# Minibinder mutations against a bacterial universal stress protein

Target, a bacterial universal stress protein: MQKILVAHDGSKSSDKALKKAVELAINFNASLTVLAVIPELYLTELTDIDRNRIFEALSRETTEAMEKIRKSLSGKSIEVKTLIRQGDPAEKILETAQKMKADLIVTGSHGRHGTKKFLLGSVSSKIVDYSKCPVLVVK

Starting minibinder: SEEEEKVRESFKKFLKLVLKEFKKKGKGAGDKEQLKIIEELMEQVEEDEEMEKLYKEIKKFFQ

The two are predicted to dock like this:
Amino acid sequence: MQKILVAHDGSKSSDKALKKAVELAINFNASLTVLAVIPELYLTELTDIDRNRIFEALSRETTEAMEKIRKSLSGKSIEVKTLIRQGDPAEKILETAQKMKADLIVTGSHGRHGTKKFLLGSVSSKIVDYSKCPVLVVK
Amino acid sequence: SEEEEKVRESFKKFLKLVLKEFKKKGKGAGDKEQLKIIEELMEQVEEDEEMEKLYKEIKKFFQ
Repeated sequence: MQKILVAHDGSKSSDKALKKAVELAINFNASLTVLAVIPELYLTELTDIDRNRIFEALSRETTEAMEKIRKSLSGKSIEVKTLIRQGDPAEKILETAQKMKADLIVTGSHGRHGTKKFLLGSVSSKIVDYSKCPVLVVK
Repeated sequence: SEEEEKVRESFKKFLKLVLKEFKKKGKGAGDKEQLKIIEELMEQVEEDEEMEKLYKEIKKFFQ
């Protein structure tokens, strides 16, 4: 186990997934990549101006969160990278894992809108279904 | 449920990854912190017979 990819969207379960991924990286001497995916907005009823405003707000929030994560981990004896992508979350997570040849994907059970503790969110379900490497789902 | 089965199957793939790496490194490859992490993760997943077998094989590397 050398390369761990953890998906982060700011949800409580993704925070738990990040914490567990850090523990794995430290104790298994692996590198950690923290990936955030800014979802595409495809509601046709929004104007281009409104879509751009929402995207810029999400991008700024995501950038700040990822910087805080990078700084919080800088004192630990692990190699940490933070990446931000735009697109379909499951697709970009799977694509990134394949391109970097990740040995493990770590993800939360639900995203920001997941409310039921017994169901996988749509993103985590797709990752489990289509990943070529092992997937840890953290609750 | 179907979702619990998917999570369980993916967790077993993780255990197989760990076992494969420990087999390459040989006896004494694992330490107690690694075992603690594996055991904590197992508590989140409903066990089956295969998972128990994988865990027993992994434990051989921790003395």

All structures here are computed rather than measured, so every effect on binding is a prediction.

## Design 1: F14->I

F14, in the binder's first helix, rests against the target's M1, L24, L104 and L136. As a result of F14->I, predicted affinity decreases sharply, and the starting design remains the running best.

I14 reaches only L104 and L136, and the binder's F22 loses touch with target F28. Isoleucine is probably too short to span this hydrophobic patch.

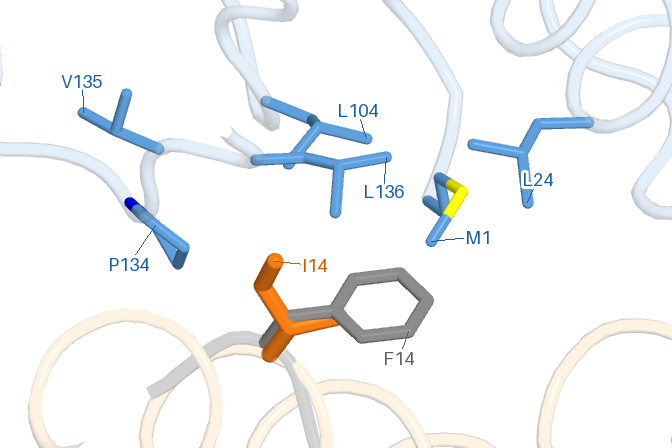
F14->I beside target M1, L24, L104 and L136, with the old side chain gray, the new one orange and target residues blue. Here and below, any dashes link polar atoms that lie close in one sampled model; some don't hold up in repeat predictions, and the text doesn't count them.

## Design 2: S10->Q/K13->R

In the first helix, S10 hydrogen-bonds to the backbone of target V135, and K13 lies against target P134. For the S10->Q/K13->R variant, the computed strength of binding grows, and it becomes the running best.

Q10 keeps the V135 bond and adds one to the backbone of V128. R13 still meets P134 and bonds to the backbone of K132 and C133. Both residues offer more hydrogen-bond donors, which likely suits this exposed backbone, though neither can be credited alone.

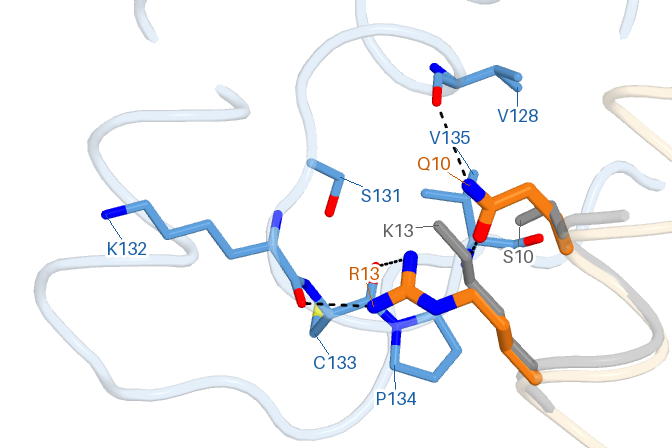
S10->Q/K13->R with target V128, K132, C133, P134 and V135.

## Design 3: V7->I/I37->V

V7, in the first helix, touches target L120, while I37, in the second, meets target E23, L24 and N27. It seems that V7->I/I37->V, when placed in the running best, is strongly unfavorable to modeled binding, so it is dropped.

I7 still touches L120, but V37 no longer reaches E23. The binder's E3 and Q44 also lose their hydrogen bonds to target L120 and K139. Either size change might unsettle the fit.

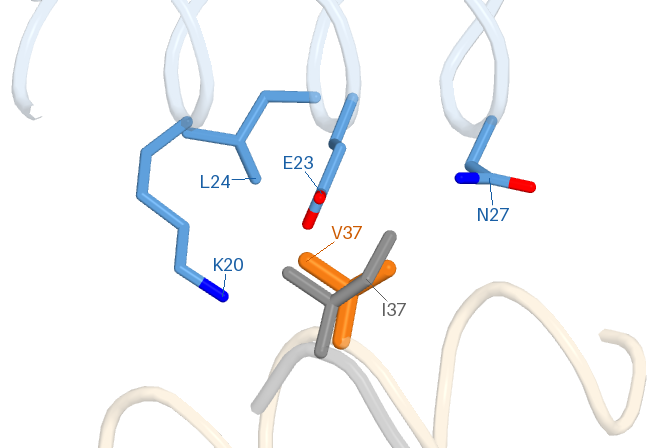
I37->V with target K20, E23, L24 and N27.

## Design 4: F14->L

In the running best, F14 contacts target M1, L24 and L104. The F14->L form of the binder is predicted to grip the target less tightly and is set aside.

L14 touches L104 and L136 but misses M1 and L24, and the binder's F11 loses target L136. As with isoleucine, hydrophobicity seems insufficient without the ring's reach.

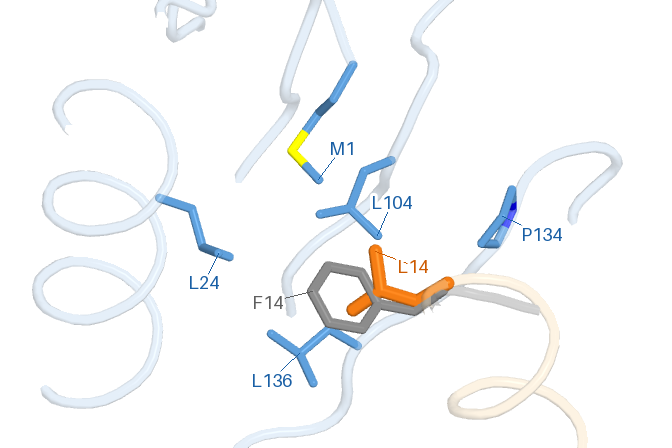
F14->L with target M1, L24, L104 and L136.

## Design 5: F14->M/F22->Y

Here F14->M/F22->Y is examined, replacing first-helix rings that meet target M1, L24 and L104 (F14) and target F28 (F22). Predicted binding is greatly diminished by it, and the running best stands.

The model cannot place this variant reliably. Losing the ring at 14 is a plausible cause, but the added hydroxyl at 22 may also contribute.

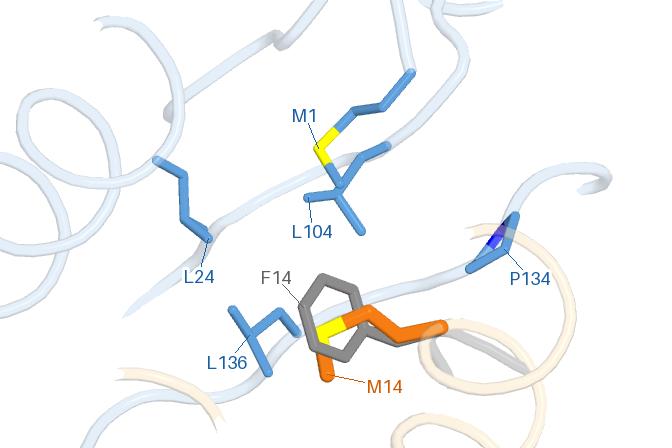
F14->M laid onto the earlier design's pose, with target M1, L24 and L104.

## Design 6: E3->K/I38->Y

E3, early in the first helix, touches target L119 and L120 and hydrogen-bonds to the L120 backbone. I38, in the second helix, only grazes target F28. Predicted affinity for E3->K/I38->Y is severely compromised, and neither mutation is kept.

No dependable bound structure emerges. Lysine cannot accept a hydrogen bond as glutamate does, and tyrosine adds bulk, so either could be responsible.

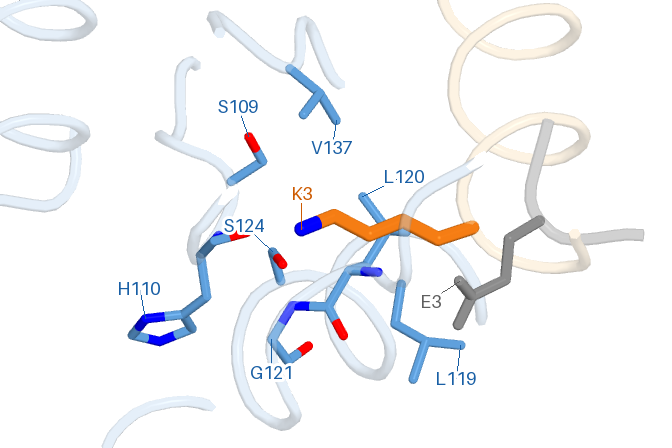
E3->K laid onto the earlier design's pose, with target L119, L120 and G121.

## Design 7: K6->R

K6, in the first helix, lies against target V128 and forms a salt bridge with target D129. As a result of K6->R, expected affinity falls steeply, so lysine stays.

R6 keeps the salt bridge and gains hydrogen bonds to S125, but leaves V128. The binder's E3 also stops resting against target L120. The lost packing may outweigh the new bonds, although the contacts hardly explain so large a drop.

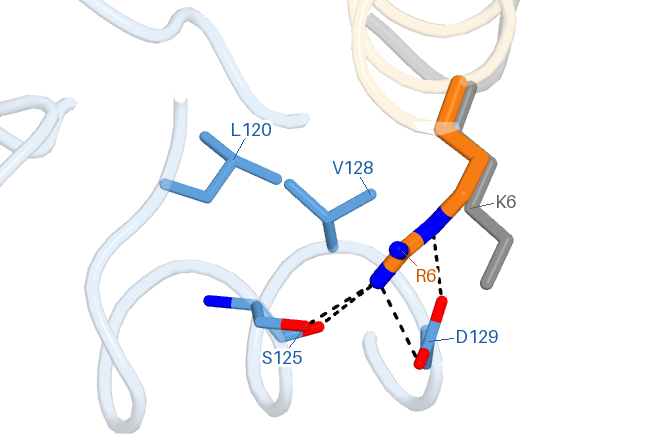
K6->R with target L120, S125, V128 and D129.

## Design 8: E4->Q

E4, in the first helix, has no consistent partner on the target. For the E4->Q variant, the predicted strength of binding shrinks, and the running best is unchanged.

Q4 touches target L119, while the binder's E3 loses its bond to the L120 backbone. Removing a negative charge near target K117 may also matter.

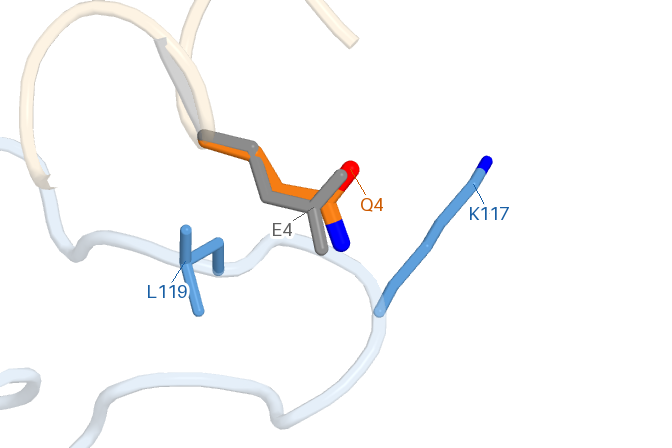
E4->Q with target K117 and L119.

## Design 9: E3->D

E3 meets target L119 and L120 and bonds to the L120 backbone. It seems that E3->D is favorable to computed binding, and this variant becomes the running best.

D3 gives up L119 but keeps both the bond and the contact with L120. A shorter acid may hold the same bond with less flexibility to lose, though the contacts alone do not explain the gain.

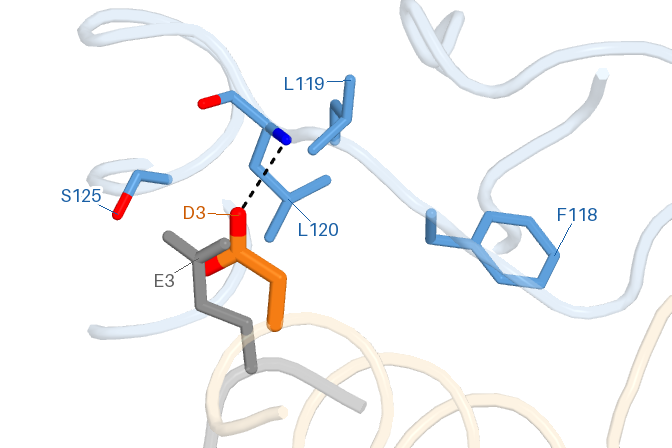
E3->D with target F118, L119 and L120.

## Design 10: Q10->W

Q10 nestles against target V128 and V135 and hydrogen-bonds to the backbone of each. The Q10->W form of the binder is predicted to grip the target far less tightly and is discarded.

Its placement on the target is too uncertain to interpret. Tryptophan probably crowds the site and cannot reproduce the amide's bridging bonds.

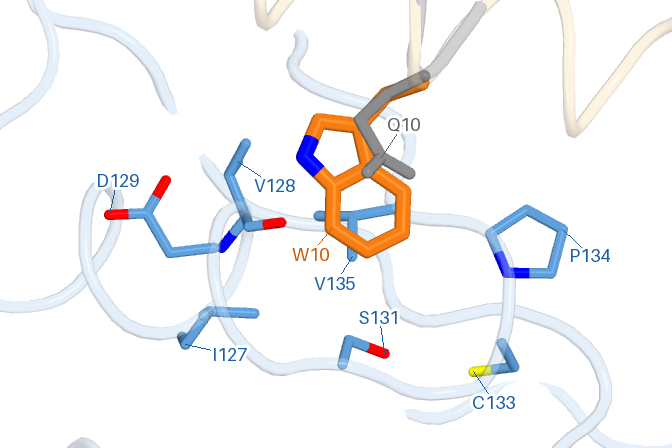
Q10->W laid onto the earlier design's pose, with target V128, P134 and V135.

## Design 11: E21->Q

Here E21->Q is examined, at a first-helix residue that hydrogen-bonds to the backbone of target M1. Modeled binding is essentially unaffected, so E21 stays.

Q21 makes the same bond, suggesting that this contact does not require a charge.

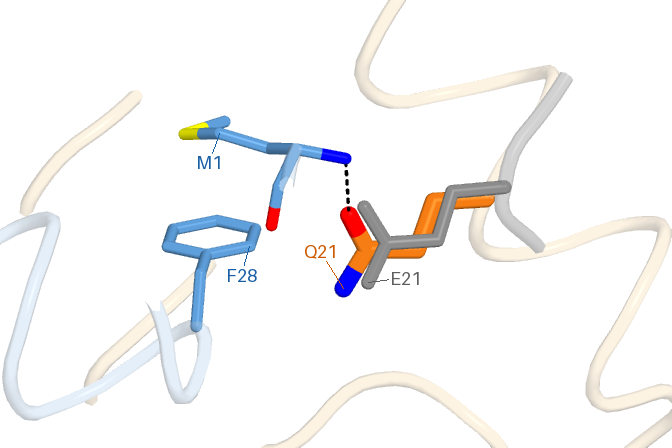
E21->Q with target M1 and F28.

## Design 12: K36->R

K36, in the second helix, makes no lasting contact with the target. Predicted affinity for K36->R is about unaltered, and the mutation is not carried forward.

R36 forms a salt bridge with target E23. Such a pair may gain little when water already solvates both charges well.

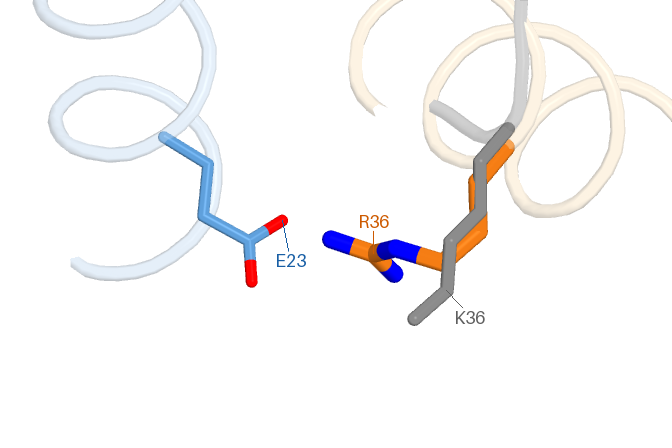
K36->R with target E23.

## Design 13: E21->L/L41->A

E21 bonds to the backbone of target M1, and L41, in the second helix, lies against target K20 and L136. As a result of E21->L/L41->A, computed affinity decreases, and the running best stands.

L21 trades the bond for contact with target F28, while A41 has no stable partner. The binder's D3 and I38 gain contact with target L119 and F28, respectively, but this apparently fails to offset the lost bond, the lost leucine, or both.

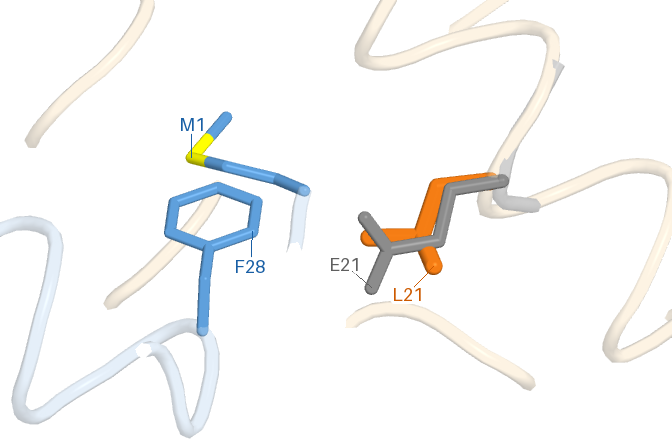
E21->L with target M1 and F28.

## Design 14: L17->V

L17, in the first helix, touches target M1 and D103. For the L17->V variant, the expected strength of binding shrinks, so leucine is retained.

V17 meets target P134 instead. Valine likely lacks the reach for the original partners, and its β-branch is less suited to a helix.

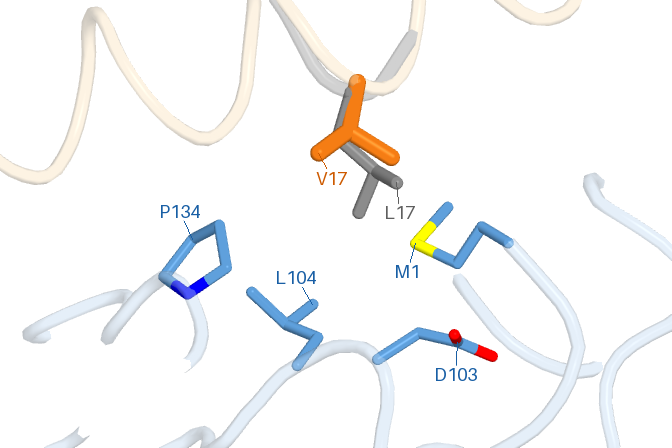
L17->V with target M1, D103 and P134.

## Design 15: R13->Q/L41->Q

R13 touches target C133 and P134 and bonds to the backbone of K132 and C133, while L41 meets target K20 and L136. It seems that R13->Q/L41->Q is unfavorable to predicted binding, and it is not adopted.

Q13 retains only the P134 contact. Q41 keeps leucine's partners but brings a polar amide beside L136. The lost backbone bonds are a likely cost, though the two effects cannot be separated.

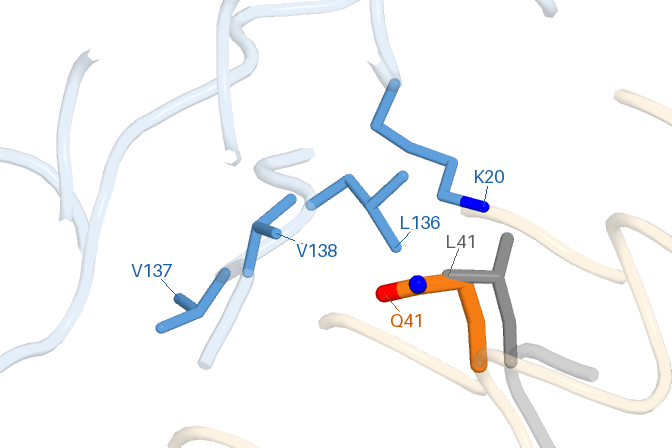
L41->Q with target K20 and L136.

## Design 16: F11->W/F14->L

In the first helix, F11 touches target L136, and F14 now contacts target L24, L104 and L136. The F11->W/F14->L form of the binder is predicted to grip the target much less tightly and is rejected.

W11 keeps L136, but L14 reaches only L104. The binder's L17, F22 and Q44 also lose contacts with the target. A larger ring at 11 does not appear to compensate for removing the one at 14.

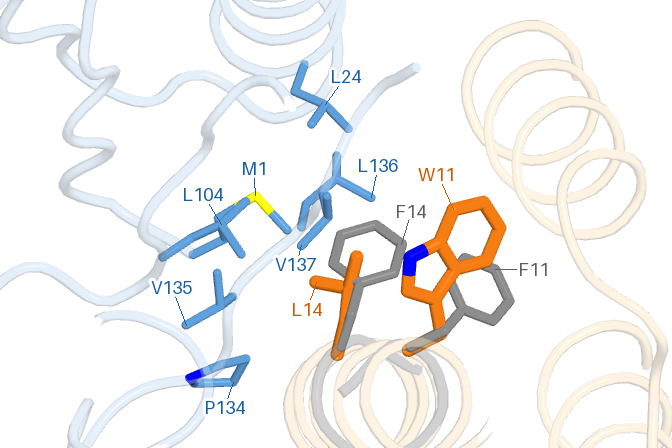
F11->W/F14->L with target L24, L104 and L136.

## The final design: E3->D/S10->Q/K13->R

The overall best is design 9, which is predicted to bind far better than the start and has a confidently modeled interface.

Final sequence: SEDEEKVREQFKRFLKLVLKEFKKKGKGAGDKEQLKIIEELMEQVEEDEEMEKLYKEIKKFFQ

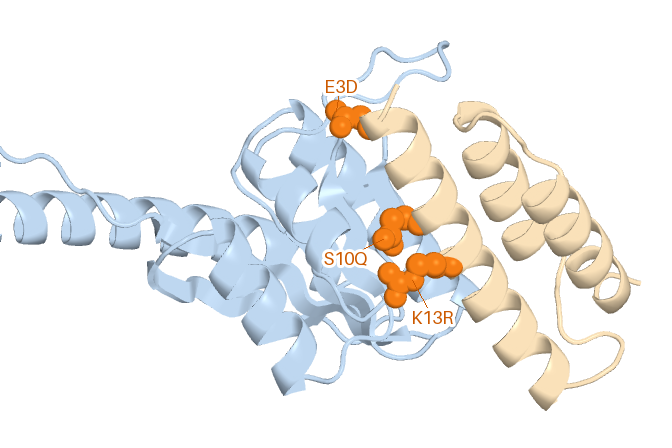
The final complex, with the target pale blue, the binder pale orange and the side chains at 3, 10 and 13 as orange spheres.

## What this target wants from a binder

The predictions favor a hydrophobic center with phenylalanine at binder position 14, against target L24, L104 and L136. Every variant lacking that ring fares worse. Leucine at 17 is preferred to valine. Binder V7, F11, F22, I37 and L41 supply further nonpolar contact, although they are changed only in paired mutations.

Around this center, the models favor side chains that bond to the target's backbone: aspartate at 3 for L120, glutamine at 10 for V128 and V135, and arginine at 13 for K132 and C133, with the last two supported as a pair. Position 21 accepts either an acid or an amide for M1. Lysine is preferred at 6, beside target V128 and D129, and glutamate at 4.

The predictions argue against tryptophan at 10 and against shortening the side chains at 14 and 17. They also caution against chasing extra polar contacts for their own sake, since arginine's new interactions bring no computed benefit at 36 and accompany a large loss at 6.